The binder covers a stretch of a flavoprotein domain-containing protein from a Euryarchaeota archaeon, where a helix lies beside a β-strand, with loops and a further helix close by. The binder is a minibinder of 91 residues. However plausible they look, the structures and binding effects described here are all computed, and none is measured.

Target sequence: MPEAVVAITGASGAQYGVRLVDELLGAGWQVSLIITSAGAINLDLECGITPHDIGERDGVTLEDNNNLAARSASGSARFDAYVVCPASGTTVGKIAAGISDNLATRSALGGVEGETQAHCSP

Starting binder: EEYEPVKVGPDSFFEFILPLLDVYRKLPKKGIVIIIDIEDDGVYVYVLPASPNARIYLDPDDDGTIDIYVVVVDDDGTVTVKRTRFRLRSV

Computed backbone of the complex, before any changes:
Amino acid sequence: MPEAVVAITGASGAQYGVRLVDELLGAGWQVSLIITSAGAINLDLECGITPHDIGERDGVTLEDNNNLAARSASGSARFDAYVVCPASGTTVGKIAAGISDNLATRSALGGVEGETQAHCSP
Amino acid sequence: EEYEPVKVGPDSFFEFILPLLDVYRKLPKKGIVIIIDIEDDGVYVYVLPASPNARIYLDPDDDGTIDIYVVVVDDDGTVTVKRTRFRLRSV
């Protein structure tokens, strides 16, 4: 059964992240869901729902963005896909710079292992 | 350059993303990150490769077709190329 990490961050478009989770579940995926504090604010403003509302869905494991001990933060726990949707400029910048100071960026960097230096090399 | 986003229409995004993830999960080495930037004029899809040995190229055409090329160079120098194409309705 395929597993995806999905991160919802503080950019506009929280409804895209929610529907992406639903589409993945409908396609037989399991989802490890990370919602940043800013993402949760936008989720409420744009969709009128809470992280808990999404986390109750079968196949979703809601992770705390501050929990760097979570399975999604482990480099040895390879997920089938890593998706940040929507991405804030801050989150994009952290991933591009190799900064892993929360679960959302750490999960993404686990998927881009070794590529954070590529911005400066090629 | 390698990290330039592909723009898709808001209505086509969900028709695009699931086939893209299906191609991705079938790769011999996984490790790409898909970053979705939602703007007023469209959805921008960034695909970051996991390693220098694996590249994913999104080649959009003017007729709304996107080709996905996956190029993997194994440790023994073997090169694997897989191509998949989608049609996006909002383009």

At the outset, the binder's first helix rests against target Y16, R19, L20, E23, L24 and W29. Its second strand runs beside the target's strand, with backbone hydrogen bonds from I34 and I36 to target Y82, V84 and A87. Each design makes its changes to the running best, initially this starting binder, and is compared with it. Changed residues always belong to the binder.

What happens to predicted affinity with F13L, L21D, G31M and I34V?

Result: It falls sharply, and no reliable complex emerges. In the starting binder, helix residues F13 and L21 meet target Y16 and the W29/V83 pair, respectively. Strand residue I34 also meets V83, while loop residue G31 grazes target G111 and V112. Putting a charged aspartate against nonpolar W29 and V83 is a likely cost, though the other changes may share the blame.

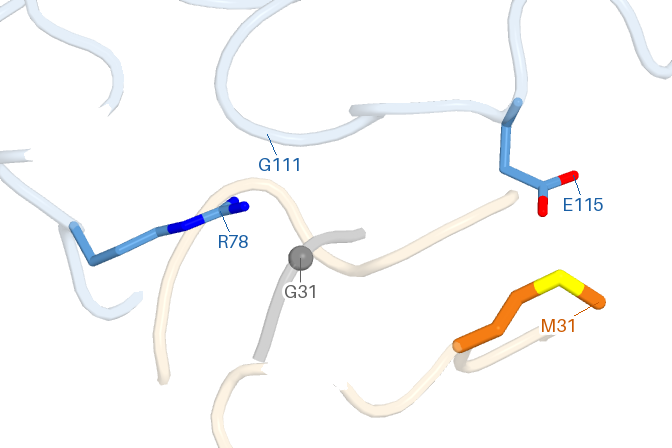
G31M near target R78, G111 and E115, with the variant laid onto the earlier pose (old side chain gray, new one orange, target residues blue). Only one of the repeated predictions is pictured each time, with dashes for its possible hydrogen bonds; the text follows the consensus of the predictions, so the two can differ.

Do Y3W, I17V and A50E damage the modelled interface?

Result: Yes, binding likely suffers. New contacts do form: in the binder's loops, W3 reaches target I95 and A96, and E50 makes a salt bridge with target R78. But shortening helix residue I17 to valine leaves it only brushing target L20. That lost hydrophobic contact may outweigh the gains.

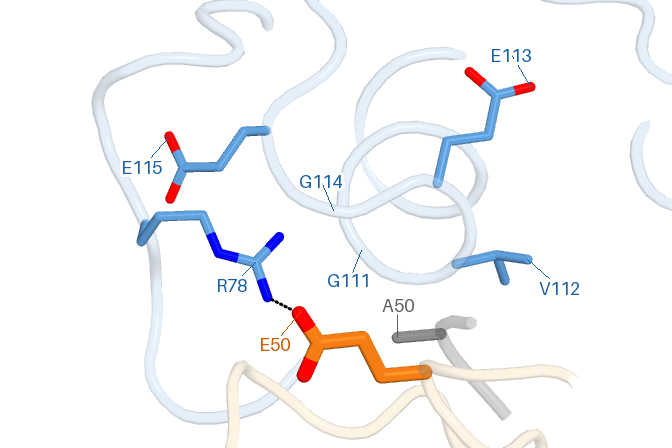
A50E with target R78, V112 and E113.

Is there any predicted binding penalty from Y24F, I38A, A50S and P52A?

Result: Yes, a penalty, and the binder's placement becomes uncertain. Of the original residues, only I38, on the second strand, makes substantial contact, covering target G13 and Y16. Alanine is probably too short to do the same. Helix residue Y24 and loop residues A50 and P52 contribute little direct contact to begin with.

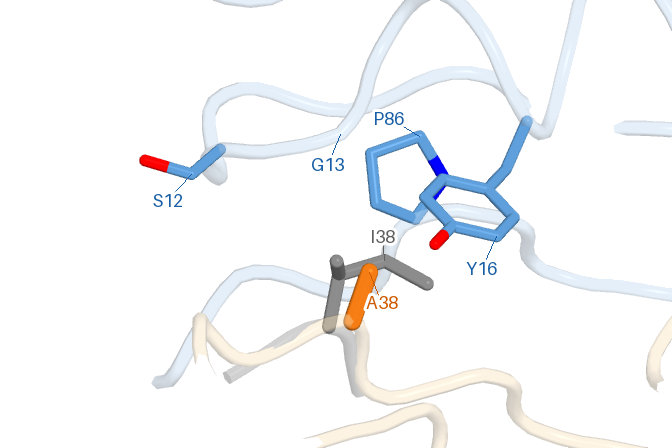
I38A with target S12, G13, Y16 and P86.

Do F14M, L18F, L21R and R55L make this a better binder in the prediction?

Result: No, a much worse one, with no dependable binding arrangement. Three changes fall on the helix's contact face, where F14 covers target Y16, R19 and L20, and L18 meets target E23 and L24. Arginine at 21 again brings a charge to the nonpolar site at target W29 and V83, a plausible cause. R55 has no lasting target contact to lose.

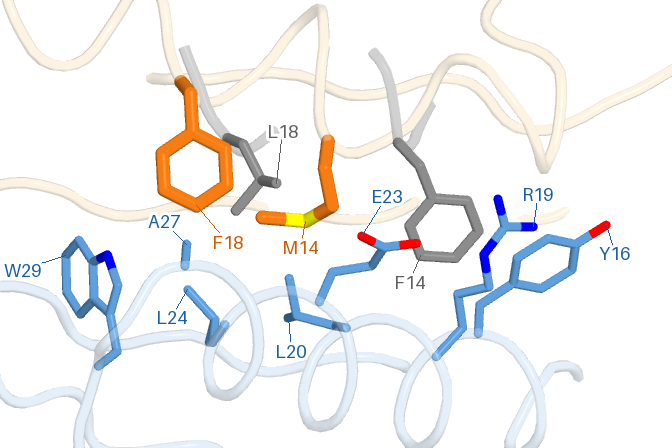
F14M and L18F with target Y16, R19, L20, E23 and L24.

Are V33I, D37E, A50E and T65I expected to be deleterious to binding?

Result: No; they are predicted to be advantageous, and this design becomes the running best, carrying all four forward. On the second strand, V33 touches target Y82, A108, G111 and V112, whereas the larger I33 meets target I95 and A108, perhaps a better hydrophobic fit. E37 skims the target from A87 to G89. Neither E50 nor I65 holds a contact, and binder K30 loses its salt bridge with target D80. No single change can be given the credit.

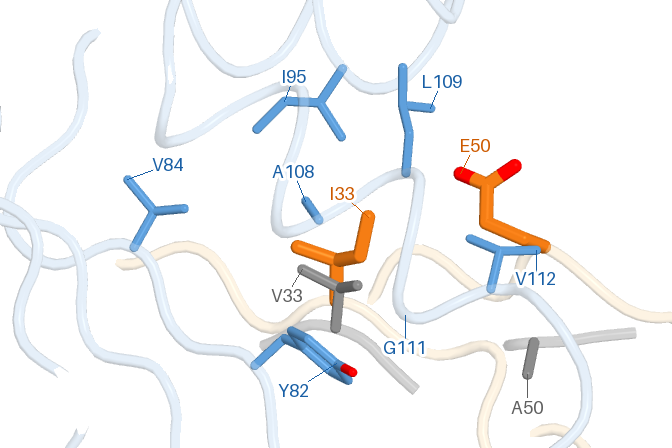
V33I and A50E with target Y82, V84, I95 and A108.

Do F14Y, R25K, P28F and I35W weaken predicted binding?

Result: Yes, it is weaker. Strand residue I35 sits against target V84, V92 and I95; tryptophan keeps these and adds A87, T91 and V112. Yet the binder moves, and its L21 loses target V83, so the bulky ring may be displacing it. In the helix, Y14 gives up target Y16 and K25 gives up target W29. Loop position 28 stays out of contact.

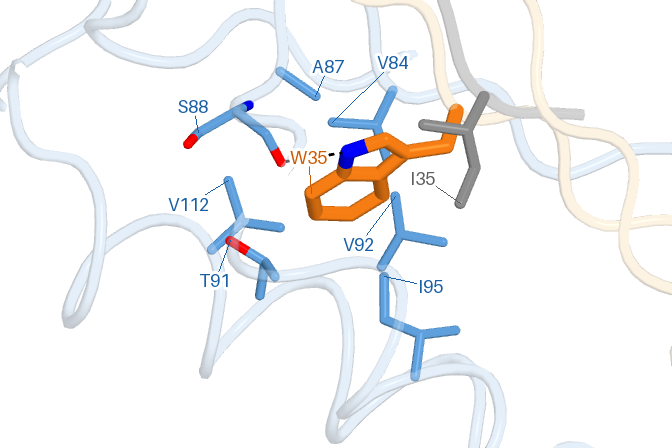
I35W with target V84, A87, T91, V92, I95 and V112.

How does predicted affinity respond to L21I, S51K and R55E?

Result: It falls. I21 keeps target W29 and V83 and adds L24, while positions 51 and 55 make no steady contact before or after. The binder nonetheless repositions, separating its K30 from target D80 and its I33 from target I95. Isoleucine branches close to the backbone and generally suits a helix less well than leucine, which may matter here.

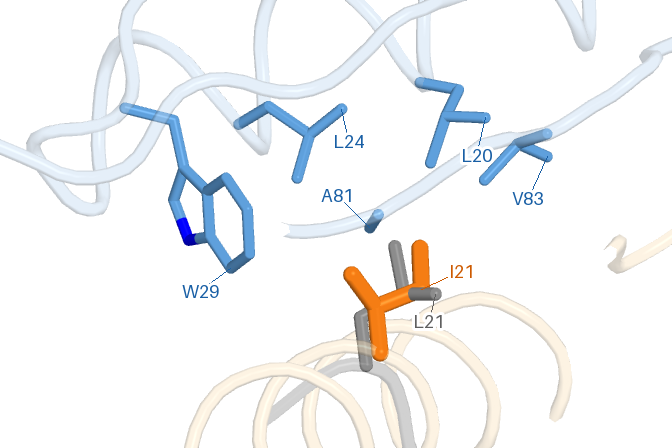
L21I with target L24, W29 and V83.

Would G9K, I32L and L48R harm the modelled interface?

Result: Yes, binding likely suffers. At the start of the second strand, I32 only grazes target Y82, whereas L32 forms backbone hydrogen bonds with target D80 and Y82. On the third strand, R48 gives up leucine's hydrophobic contact with target I95, and in the altered arrangement binder I33 loses I95 too. Loop position 9 has no steady contact with either side chain. The contacts leave open which change is responsible.

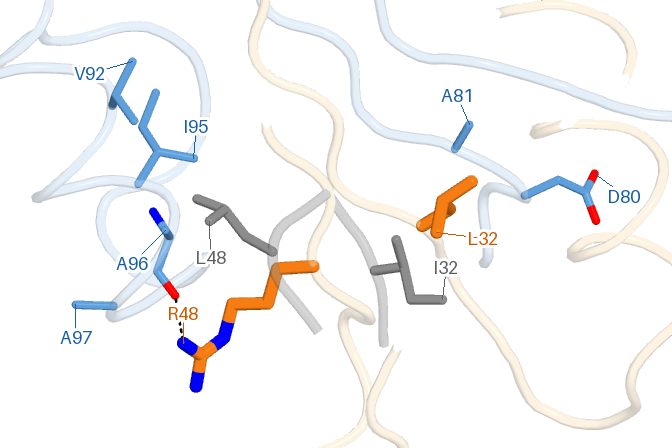
L48R and I32L with target D80, A81, V92 and I95.

Do L21I, R25W, L27Q and I32P carry a predicted binding penalty?

Result: Yes, a heavy one, and no trustworthy complex is found. Proline has no backbone NH to donate and fits strands poorly, so at 32 it may disrupt pairing with the target. The helix is also altered where L21 and R25 meet target W29, while loop residue L27 has no direct contact to lose.

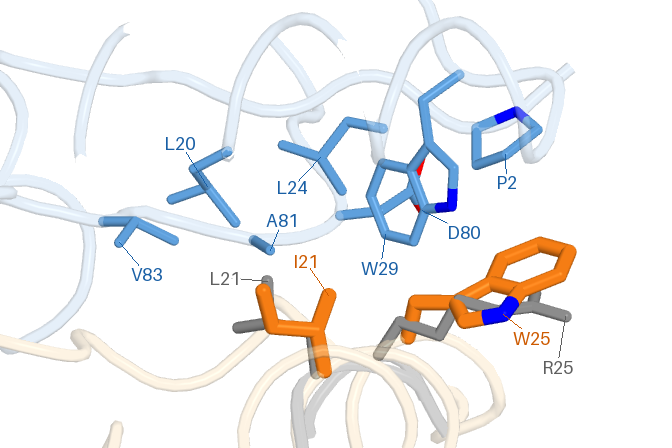
L21I and R25W with target P2, W29, D80 and V83.

Is the binder predicted to improve with R25K, P28I, I34L and L48S?

Result: No, it gets worse. L34 preserves the backbone bonds to target Y82 and V84 and the contact with V83. The losses lie elsewhere as the binder resettles: small, polar S48 leaves target I95, and K25 only brushes target D80, where arginine also covers P2 and W29. Either could contribute. Position 28 again makes no contact.

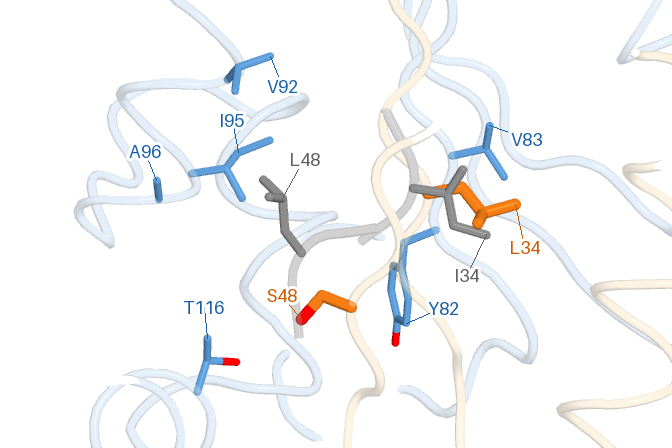
I34L and L48S with target Y82, V83 and I95.

Are P10L, I32M and I34W deleterious to predicted binding?

Result: Yes, deleterious, although the changed positions keep their contacts. L10, in the helix, still meets target Y16, M32 still skims target Y82, and W34 retains the strand pairing. Elsewhere, binder F13 loses target Y16, K30 loses D80, and I33 loses I95. The bulk of tryptophan may disturb the surrounding fit, but the contacts do not establish this.

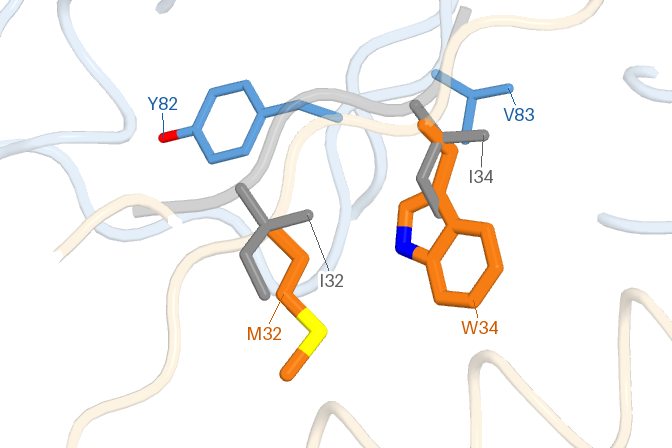
I34W and I32M with target Y82 and V83.

Do L18F, I35L and E37R make this a weaker binder in the prediction?

Result: No, binding is about unchanged, and the running best stays. F18 covers target E23, L24 and A27 just as leucine does. L35 keeps target V84, V92 and I95 and adds A87. Despite its reversed charge, R37 skims the same residues as glutamate. The binder moves somewhat, but these positions appear to have some latitude.

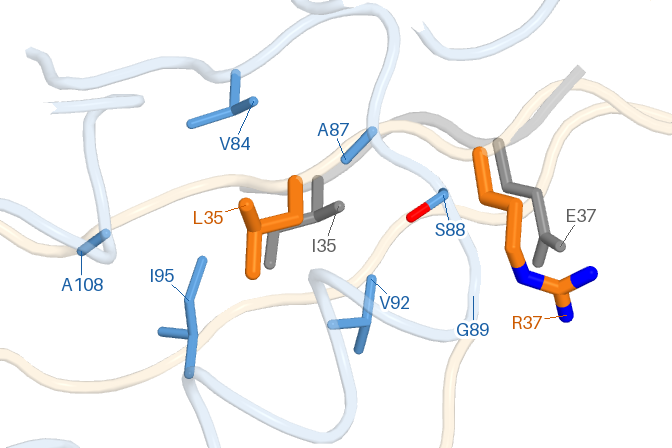
I35L and E37R with target V84, A87, G89, V92 and I95.

What change in predicted affinity follows from F14H, Y24E, I33L and I34S?

Result: It drops steeply, leaving the binder without a reliable placement. Histidine and serine put polar groups where F14 covers the target's helix and I34 covers target V83, probably weakening both hydrophobic contacts. E24 replaces a ring lying against target A81 with a negative charge near target D80. L33 also reshapes the side chain facing target I95 and A108.

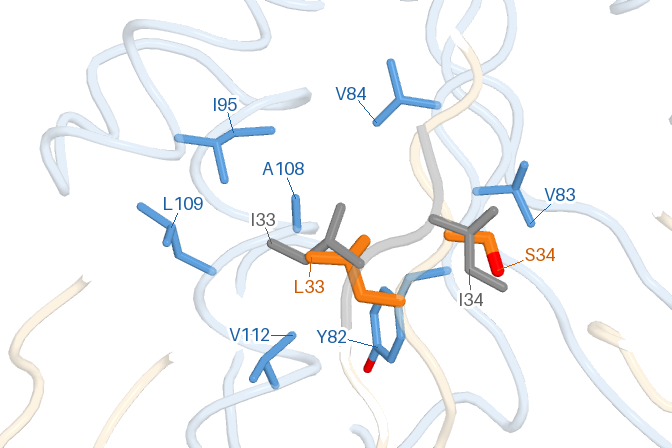
I33L and I34S with target V83, V84, I95 and A108.

Is the modelled interface damaged by L21V, I36F and V43W?

Result: Yes, binding likely suffers badly, and the complex cannot be placed with confidence. I36 bonds through its backbone to target V84 and A87 and lies against C85, while V43, on the third strand, meets target Y16. Large rings at both positions may crowd the interface, and the shorter V21 may struggle to span target W29 and V83.

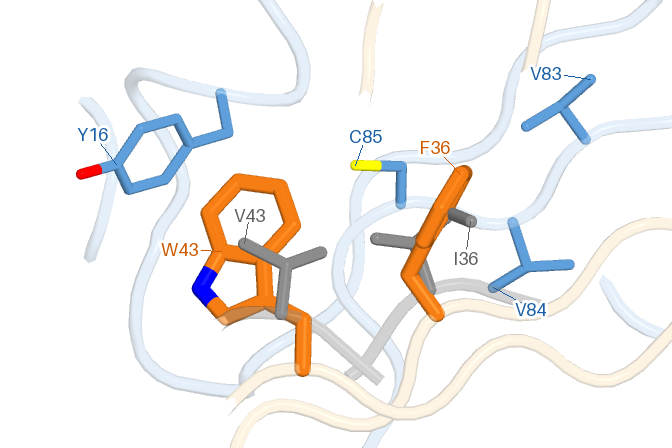
I36F and V43W with target Y16, V84 and C85.

Any predicted binding penalty from L20V, L27A and E50A?

Result: Yes, a large one. None of these binder positions, 20 in the helix or 27 and 50 in loops, steadily touches the target before or after, so direct contacts do not explain it. The binder does move, with I35 leaving target V84 and L48 leaving target I95. The two leucines may help hold the binder's own shape.

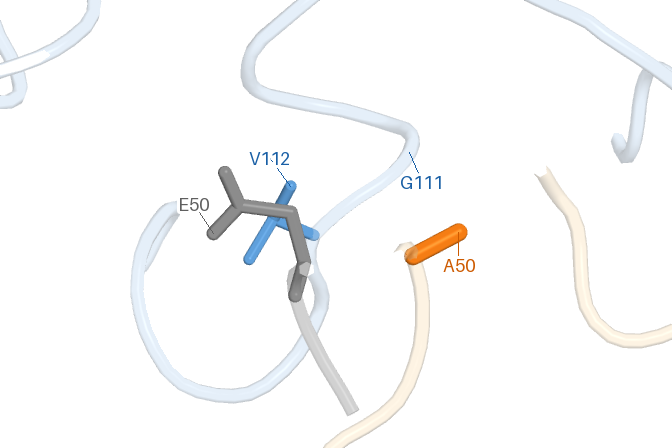
E50A near target G111 and V112, with the old binder laid onto the new pose.

Do D22M, R25K and I38M yield a better predicted binder?

Result: No, a far worse one. On the strand, M38 keeps target Y16 but trades G13 for S12. In the helix, M22 loses aspartate's light touch on target W29, and K25 only grazes target P2 and D80. Binder I17, L18 and L21 lose target L20, L24 and V83, respectively, suggesting that the helix sits less snugly.

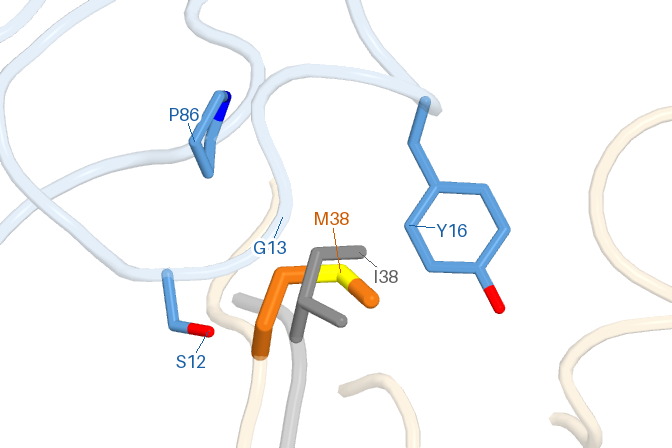
I38M with target S12, G13 and Y16.

Are Y3W, I32L and L48R predicted to be deleterious to binding?

Result: No; they are advantageous, and this design becomes the running best. L32 forms backbone bonds with target D80 and Y82 and lies against A81, while R48 leaves target I95. As the binder resettles, its Y24 takes over target P2 and W29 from R25, and its L21 trades target V83 for L24. The earlier design with I32L and L48R fares worse, and differs only in having G9K instead of Y3W. Neither K9 nor W3 steadily touches the target in these designs, so the reversal probably has an indirect cause.

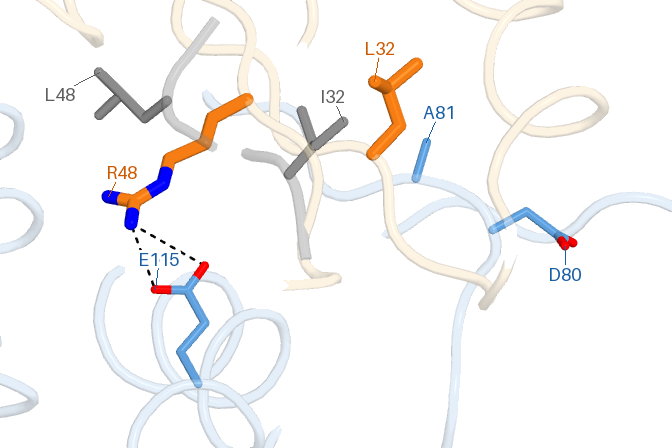
L48R and I32L near target D80, A81 and E115, with the old binder laid onto the new pose.

This last design is the best overall, carrying Y3W, I32L, V33I, D37E, L48R, A50E and T65I. It is predicted to bind far better than the starting binder, with a confidently modelled interface.

Final binder: EEWEPVKVGPDSFFEFILPLLDVYRKLPKKGLIIIIEIEDDGVYVYVRPESPNARIYLDPDDDGIIDIYVVVVDDDGTVTVKRTRFRLRSV

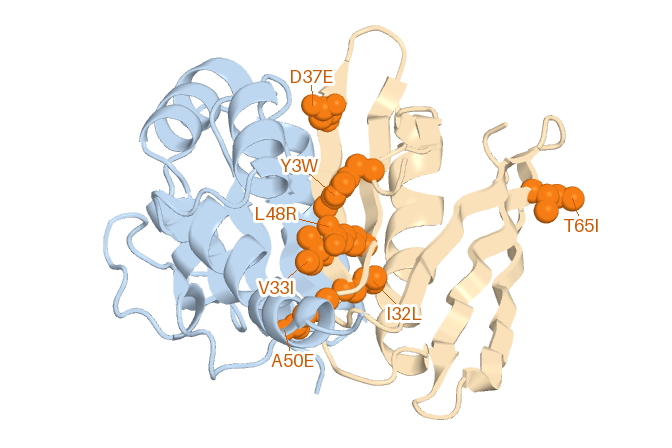
The final complex, with the target pale blue, the binder pale orange, and side chains that differ from the start as orange spheres.

For this target, the predictions favor a paired strand beside a hydrophobic helix face. Binder L32, I34 and I36 supply backbone bonds along target D80 to A87. Medium-sized aliphatic side chains suit that strand, including isoleucine or leucine at 35 against target V92 and I95, and isoleucine at 38 against target Y16, which binder V43 also meets. On the helix, the favored set is aromatic F13 and F14 over target Y16, I17 against target L20, leucine or phenylalanine at 18, and L21 and Y24 at target W29. At the rim, binder K30 and E50 pair their charges with target D80 and R78.

Because changes come in groups, the cautions are inferences. The predictions disfavor charged or β-branched residues at 21, proline at 32, large rings at 34 to 36, and small or polar replacements at 14, 17, 34 and 38. Trimming binder L20 and L27 also looks risky, even though neither holds a contact with the target.